The target, a WGR domain-containing protein, has the sequence: MTSRMIGDFRVRCSVAQEDEQGYRVQIWTRRVGGTAPEKCWTVPGQAPFSSLHEAEQESRQLFQGINGVRFNGEPEFAHASA

The starting binder, an antibody Fv, has the sequence: VH: QITLKESGPTLVKPTQTLTLTCTVSGFSVSDVAVNWIRQPPGKALEWLGVIMISGKKYYNAAFMSRLTITKDNSKNQVVLTMNNMDPVDTATYYCARLDTESSGNILDYWGQGTLVTVSS VL: DIQMTQSPSSLSASVGDRVTITCKASQDVRNDLAWYQQKPGKAPKLLIYDATNRHTGVPDRFSGSGYGTDFTFTISSLQPEDIATYFCQQYYDVPLTFGQGTKLEIK

A model of the two together, with the target as the first chain:
């Protein structure tokens, strides 16, 4: 699992298994300097993946494409197609 | 016992530069972000800006041409500088910190405030 | 900028009454909303964060609800020490913005 700092946030991506729909990519952001919990974000309009491998590949691509984090922790993408 | 305290001049003439200092204790400005907010007499609070632990700053666009927020980690202080003061800038000025227990975006502790009057 | 509009601007109630104050955001702020109490000559004090959570040490009679654009703050049984101005604040996006306040008086 890979994480990096963007502004005041530590950002990471993960893959979560949904009971009925396969795998979904999640983005987690946490403001550094305290005990604040991570916030979870999803990509709007992205359907779940049937394959763990496909979800993990998308997770890595999304992670590389995050170029900012809004004040509230919401990730910003350079090339969001959703 | 988290405390914040604003200090600086209480009377400023039009066109002069205001400098206010927020001195904090019970936490370090290297670990927690500090905001400046003001309240004109009888009016709503206005957020001026914040300096994050990384040093990144966010300013309210209405003030950003005149506004600078800096900090000194060794003194545990955050400084507000506001240029070209005008009588409409008369207000009580507060510093307040962002929380460390939830999202990190909540103004959980405030200073007592200092009234700054701008008049000839 | 996100505008926060409170209702009512003032109200008067008796000890023991249920008091309700509303706050409307000009756009979706999720649950990124706080409620503050401000007594005359004092700094604001945080009561409710994330729309519904009481800050440490805040009595159970204070509560909040809502999500998105419409929020409600309630005092279930008004006490004499609750005389103050109450206001909401969004922290979804900068600039952080505040409601104009509701002045609460005891009859």

Numbering is sequential along each chain; binder residues are labelled heavy or light, and unlabelled ones belong to the target. All structures and binding effects described here come from prediction, not from laboratory tests.

At the starting site, the target loop residue Phe71 lies against heavy Met52, Tyr58, Leu98 and Asn105 and light Val94 and Leu96. Heavy CDR-H2 meets Asp8, Arg31 and Val32, CDR-H3 hydrogen-bonds to Arg31 and Thr35, and light Asp32 forms a salt bridge with Lys39.

Trial 1 swaps heavy Ser103 to Asn in CDR-H3, where the serine grazes Arg31 and Ala36. What this does to predicted binding, relative to the starting baseline, is essentially nothing. The asparagine also brushes Lys39, probably too lightly to matter, and is not kept.

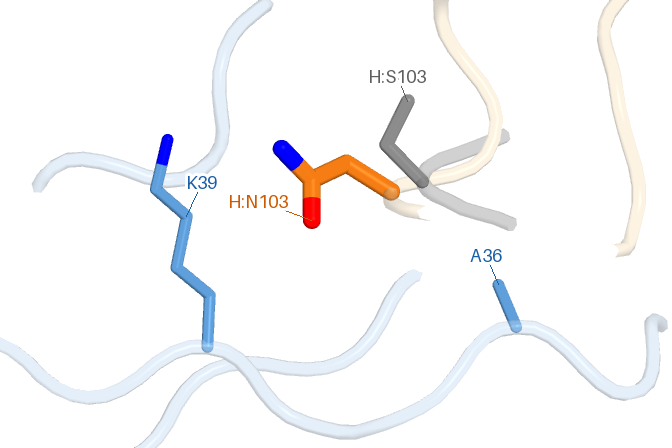
Heavy Ser103 (gray) to Asn (orange), with target Ala36 and Lys39 in blue. In every panel, a dashed line is a polar contact in that particular model; some don't hold up in repeat predictions, and the text doesn't count them.

Trial 2 swaps heavy Met52 to Phe in CDR-H2, where the methionine rests against Asp8, Arg31 and Phe71. Swap in phenylalanine and the design ends up a stronger predicted binder, becoming the baseline. The ring contacts Arg31 and Phe71, and the pose shifts: Asp8 trades a hydrogen bond with heavy Ser54 for one with heavy Tyr58, and light Arg30 pairs with Glu74. An aromatic face plausibly suits arginine and phenylalanine neighbours, though the rearrangement may also contribute.

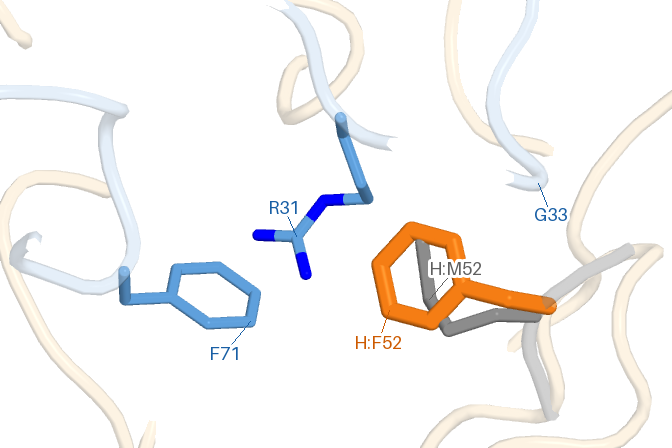
Heavy Met52 to Phe near Arg31, Gly33 and Phe71, with the old binder laid onto the new pose.

Trial 3 swaps heavy Thr100 to Pro in CDR-H3, where the threonine sits against Thr35. With proline, the modelled binder appears to bind less tightly, so the baseline stands. Proline makes a backbone hydrogen bond with Ala36, but in these surroundings its rigidity may cost more than the bond returns.

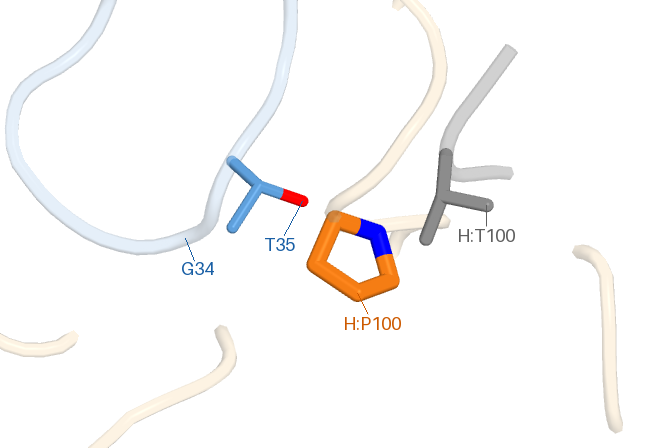
Heavy Thr100 to Pro, with Gly34 and Thr35.

Trial 4 repeats heavy Ser103 to Asn, the serine now skimming only Ala36. The prediction: no change in binding, and the swap is dropped. Asparagine comes near Ala36, Lys39 and Asn72, apparently without engaging any firmly.

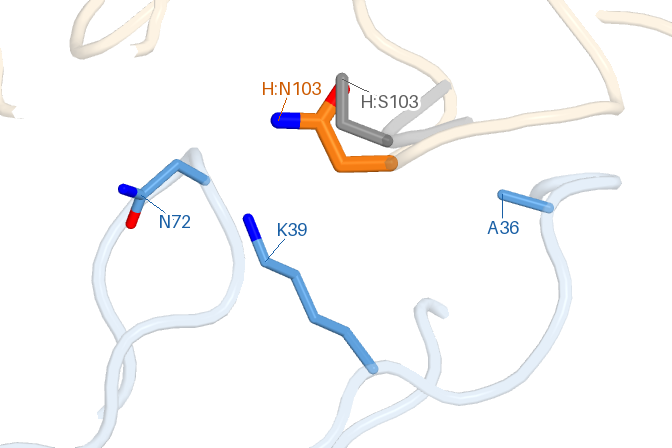
Heavy Ser103 to Asn, with Ala36, Lys39 and Asn72.

Trial 5 swaps heavy Phe52 to Glu, replacing the ring that contacts Arg31 and Phe71. What this produces is roughly unaltered predicted binding, and phenylalanine stays. In a shifted pose, glutamate forms a salt bridge with Arg31 but lies against the like-charged Asp8. The bridge may offset both that repulsion and the lost aromatic contact.

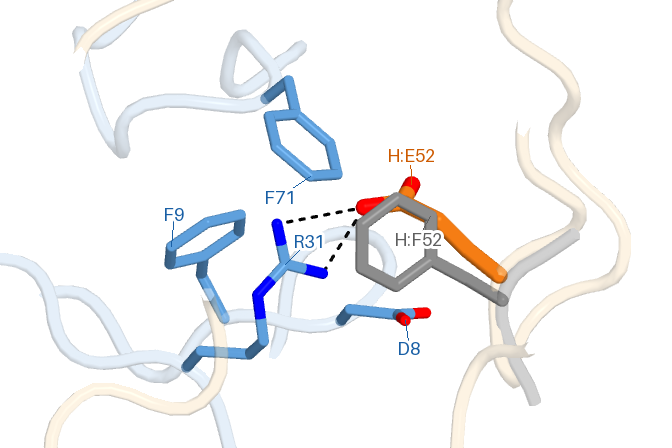
Heavy Phe52 to Glu near Asp8, Arg31 and Phe71, with the old binder laid onto the new pose.

Trial 6 swaps heavy Asp99 to Asn, at a CDR-H3 position with no persistent target contact. Its effect on predicted binding is to reduce it, and aspartate stays. The variant cannot be placed reliably on the target, so contacts offer no explanation.

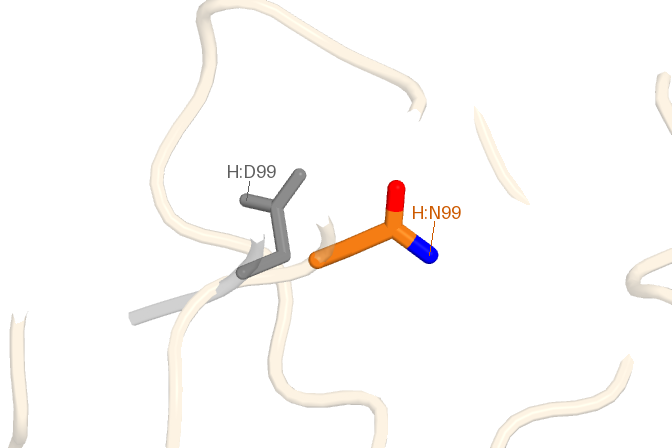
Heavy Asp99 to Asn, with no target residue near enough to draw.

Trial 7 combines heavy Thr100 to Pro, heavy Ser103 to Asn and light Tyr92 to Asn. The threonine contacts Thr35, the serine grazes Ala36, and the CDR-L3 tyrosine lies against Arg70 and Asn72, hydrogen-bonding to the former. Swap these in and the design ends up a weaker predicted binder; none is kept. Its pose is uncertain, and the loss cannot be assigned to one swap.

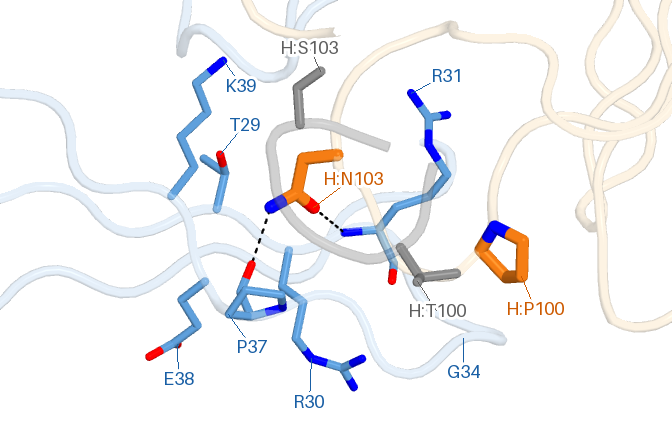
Heavy Thr100 to Pro and heavy Ser103 to Asn, with target residues including Arg31, Gly34, Pro37 and Lys39.

Trial 8 combines heavy Glu101 to Met, light Tyr92 to Arg and light Asp93 to Gln. The CDR-H3 glutamate brushes Pro37, the tyrosine engages Arg70 and Asn72, and the aspartate skims Phe71. With these swaps, the binder is predicted to bind far less tightly, and the baseline stands. No dependable pose emerges. Removing acids and adding arginine may suit a site bearing Arg31, Lys39 and Arg70 poorly, although no swap is isolated.

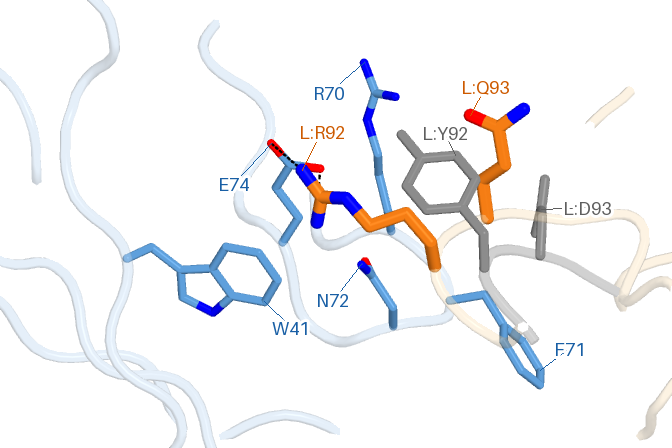
Light Tyr92 to Arg and light Asp93 to Gln, with Trp41, Arg70, Phe71, Asn72 and Glu74.

Trial 9 swaps heavy Ser102 to Asp in CDR-H3, where the serine lightly meets Ala36 and Pro37. The computed result: no real change in binding, so serine stays. Aspartate makes the same glancing contacts, and its charge seems to find no partner.

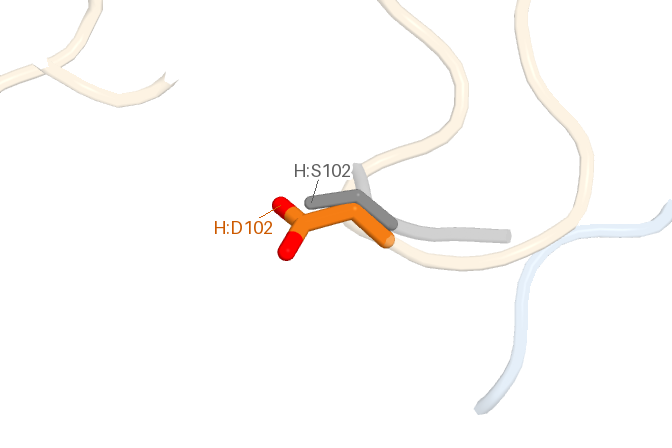
Heavy Ser102 to Asp, with no target residue near enough to draw.

Trial 10 combines heavy Glu101 to Met, heavy Ser102 to Val and heavy Asn105 to Trp. The glutamate grazes Pro37 and the serine Ala36 and Pro37, while the asparagine rests on Phe71 and hydrogen-bonds to its backbone. What the set produces is far weaker predicted binding, and it is discarded. The pose is unresolved. Tryptophan might crowd Phe71 and forfeit the hydrogen bond, but the other swaps could share the blame, particularly the methionine also present in trial 8.

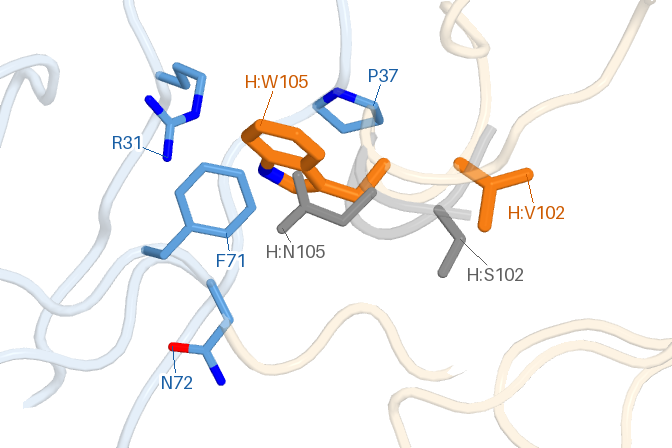
Heavy Asn105 to Trp and heavy Ser102 to Val, with Arg31, Pro37, Phe71 and Asn72.

Trial 11 combines heavy Thr100 to Pro, heavy Ser103 to Asn and light Tyr91 to Gly. The threonine contacts Thr35, the serine grazes Ala36, and this CDR-L3 tyrosine only brushes Phe71 and Asn72. What the variant does to predicted binding is improve it, and all three swaps enter the baseline. In a shifted pose, proline makes backbone hydrogen bonds with Thr35 and Ala36. Asparagine bonds to the Pro37 backbone and lies along Lys39, bonding to it through its own backbone. Neither heavy swap helps alone, so removing the bulky tyrosine may permit a pose that suits them, though glycine is not tested separately.

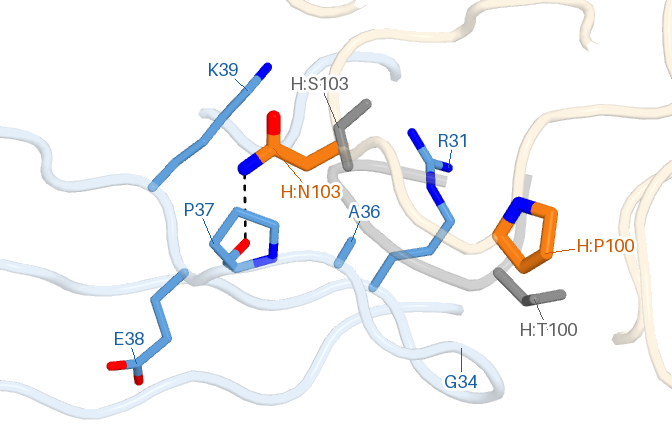
Heavy Thr100 to Pro and heavy Ser103 to Asn near Arg31, Ala36, Pro37 and Lys39, with the old binder laid onto the new pose.

Trial 12 swaps heavy Tyr58 to Leu in CDR-H2, where the tyrosine leans on Phe71. Swap in leucine and the binder ends up weaker in the prediction, so tyrosine stays. Leucine still reaches Phe71, suggesting that a flat ring fits there better than a branched aliphatic group.

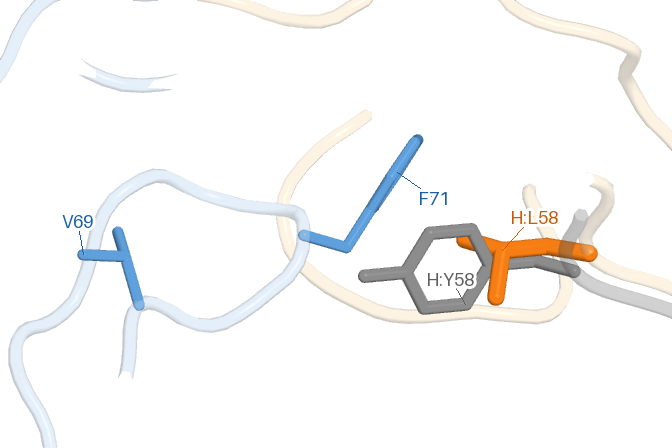
Heavy Tyr58 to Leu, with Val69 and Phe71.

Trial 13 repeats heavy Asp99 to Asn, the aspartate still lacking any lasting target contact. With asparagine, the modelled binder appears to bind more tightly and becomes the baseline. The new residue also stays off the target, but heavy Gly104 gains a hydrogen bond to Arg31 and heavy Asn105 one to the Phe71 backbone, while some other contacts lapse. Given trial 6, the effect is probably indirect and depends on the surrounding loop.

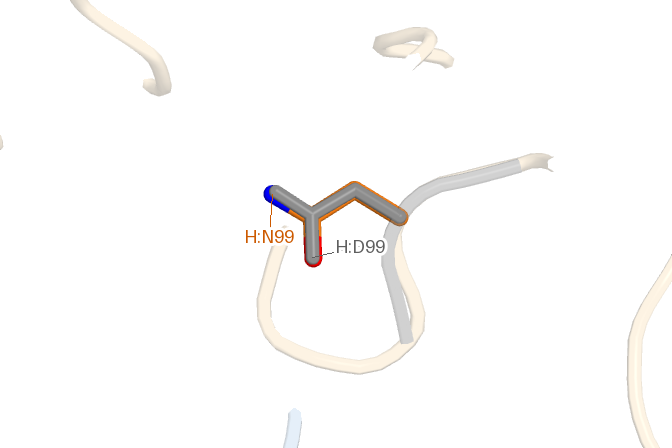
Heavy Asp99 to Asn, with no target residue in range.

Trial 14 swaps heavy Pro100 to Val, where the proline backbone bonds to Thr35 and Ala36. The prediction: a far worse binder, and proline stays. Valine keeps only the Thr35 bond, and heavy Asn103 loses contacts with Pro37 and Lys39 while bonding to Arg31. Proline probably holds CDR-H3 in the shape this particular pose requires.

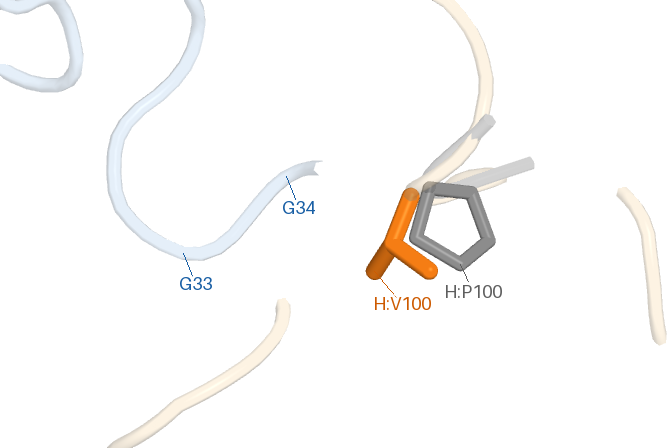
Heavy Pro100 to Val, with Gly33 and Gly34.

Trial 15 combines heavy Ile106 to Ala in CDR-H3, light Leu33 to Phe in CDR-L1 and light Tyr92 to Asn. Only the tyrosine consistently meets the target, resting on Asn72 and bonding to it through its own backbone. What these swaps produce is tighter predicted binding, and all are kept. Asparagine contacts and hydrogen-bonds to Asn72, plausibly a good match of amides. The other swaps may adjust loop packing, so credit cannot be divided.

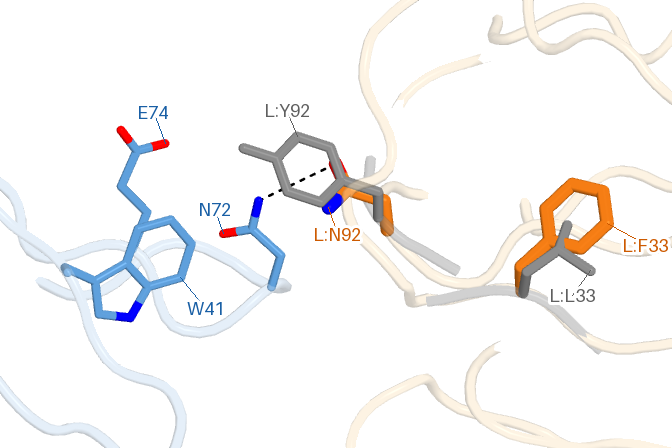
Light Tyr92 to Asn and light Leu33 to Phe, with Trp41, Asn72 and Glu74.

The best design carries heavy Phe52, Asn99, Pro100, Asn103 and Ala106 with light Phe33, Gly91 and Asn92. It is predicted to bind far better than the start, with a confidently modelled interface.

Its sequence is: VH: QITLKESGPTLVKPTQTLTLTCTVSGFSVSDVAVNWIRQPPGKALEWLGVIFISGKKYYNAAFMSRLTITKDNSKNQVVLTMNNMDPVDTATYYCARLNPESNGNALDYWGQGTLVTVSS VL: DIQMTQSPSSLSASVGDRVTITCKASQDVRNDFAWYQQKPGKAPKLLIYDATNRHTGVPDRFSGSGYGTDFTFTISSLQPEDIATYFCQQGNDVPLTFGQGTKLEIK

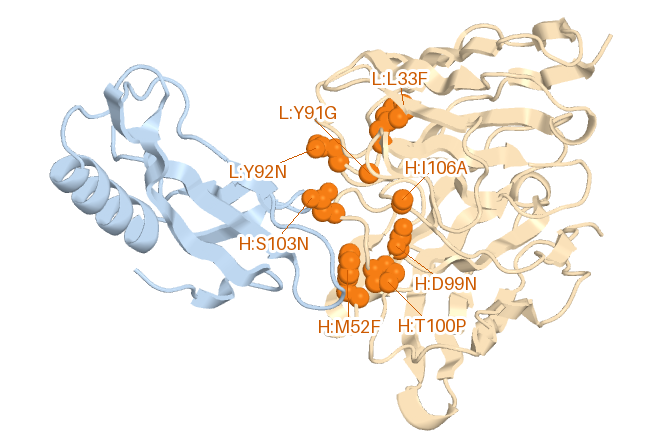
The final complex, with the target pale blue, the binder pale orange and changed side chains as orange spheres.

The predictions favor a binder that surrounds Phe71, using aromatic rings at heavy 52 and 58, aliphatic side chains at light 94 and 96, and asparagine at heavy 105. Along the stretch from Thr35 to Lys39, they favor rigid heavy Pro100 and hydrogen-bonding heavy Asn103, a benefit seen only alongside light Gly91; neutral heavy Asn99 likewise helps only in that setting. Polar partners complete the interface: heavy Ser54 for Asp8, light Arg30 for the Cys40 backbone, light Asp32 for Lys39 and light Asn92 for Asn72. The predictions disfavor leucine at heavy 58, valine in place of the established proline, and the combinations that pair heavy Met101 with positive charge at light 92 or bulk at heavy 105. Because the same swap can lower predicted binding in one baseline and raise it in another, each is best judged together with its neighbours.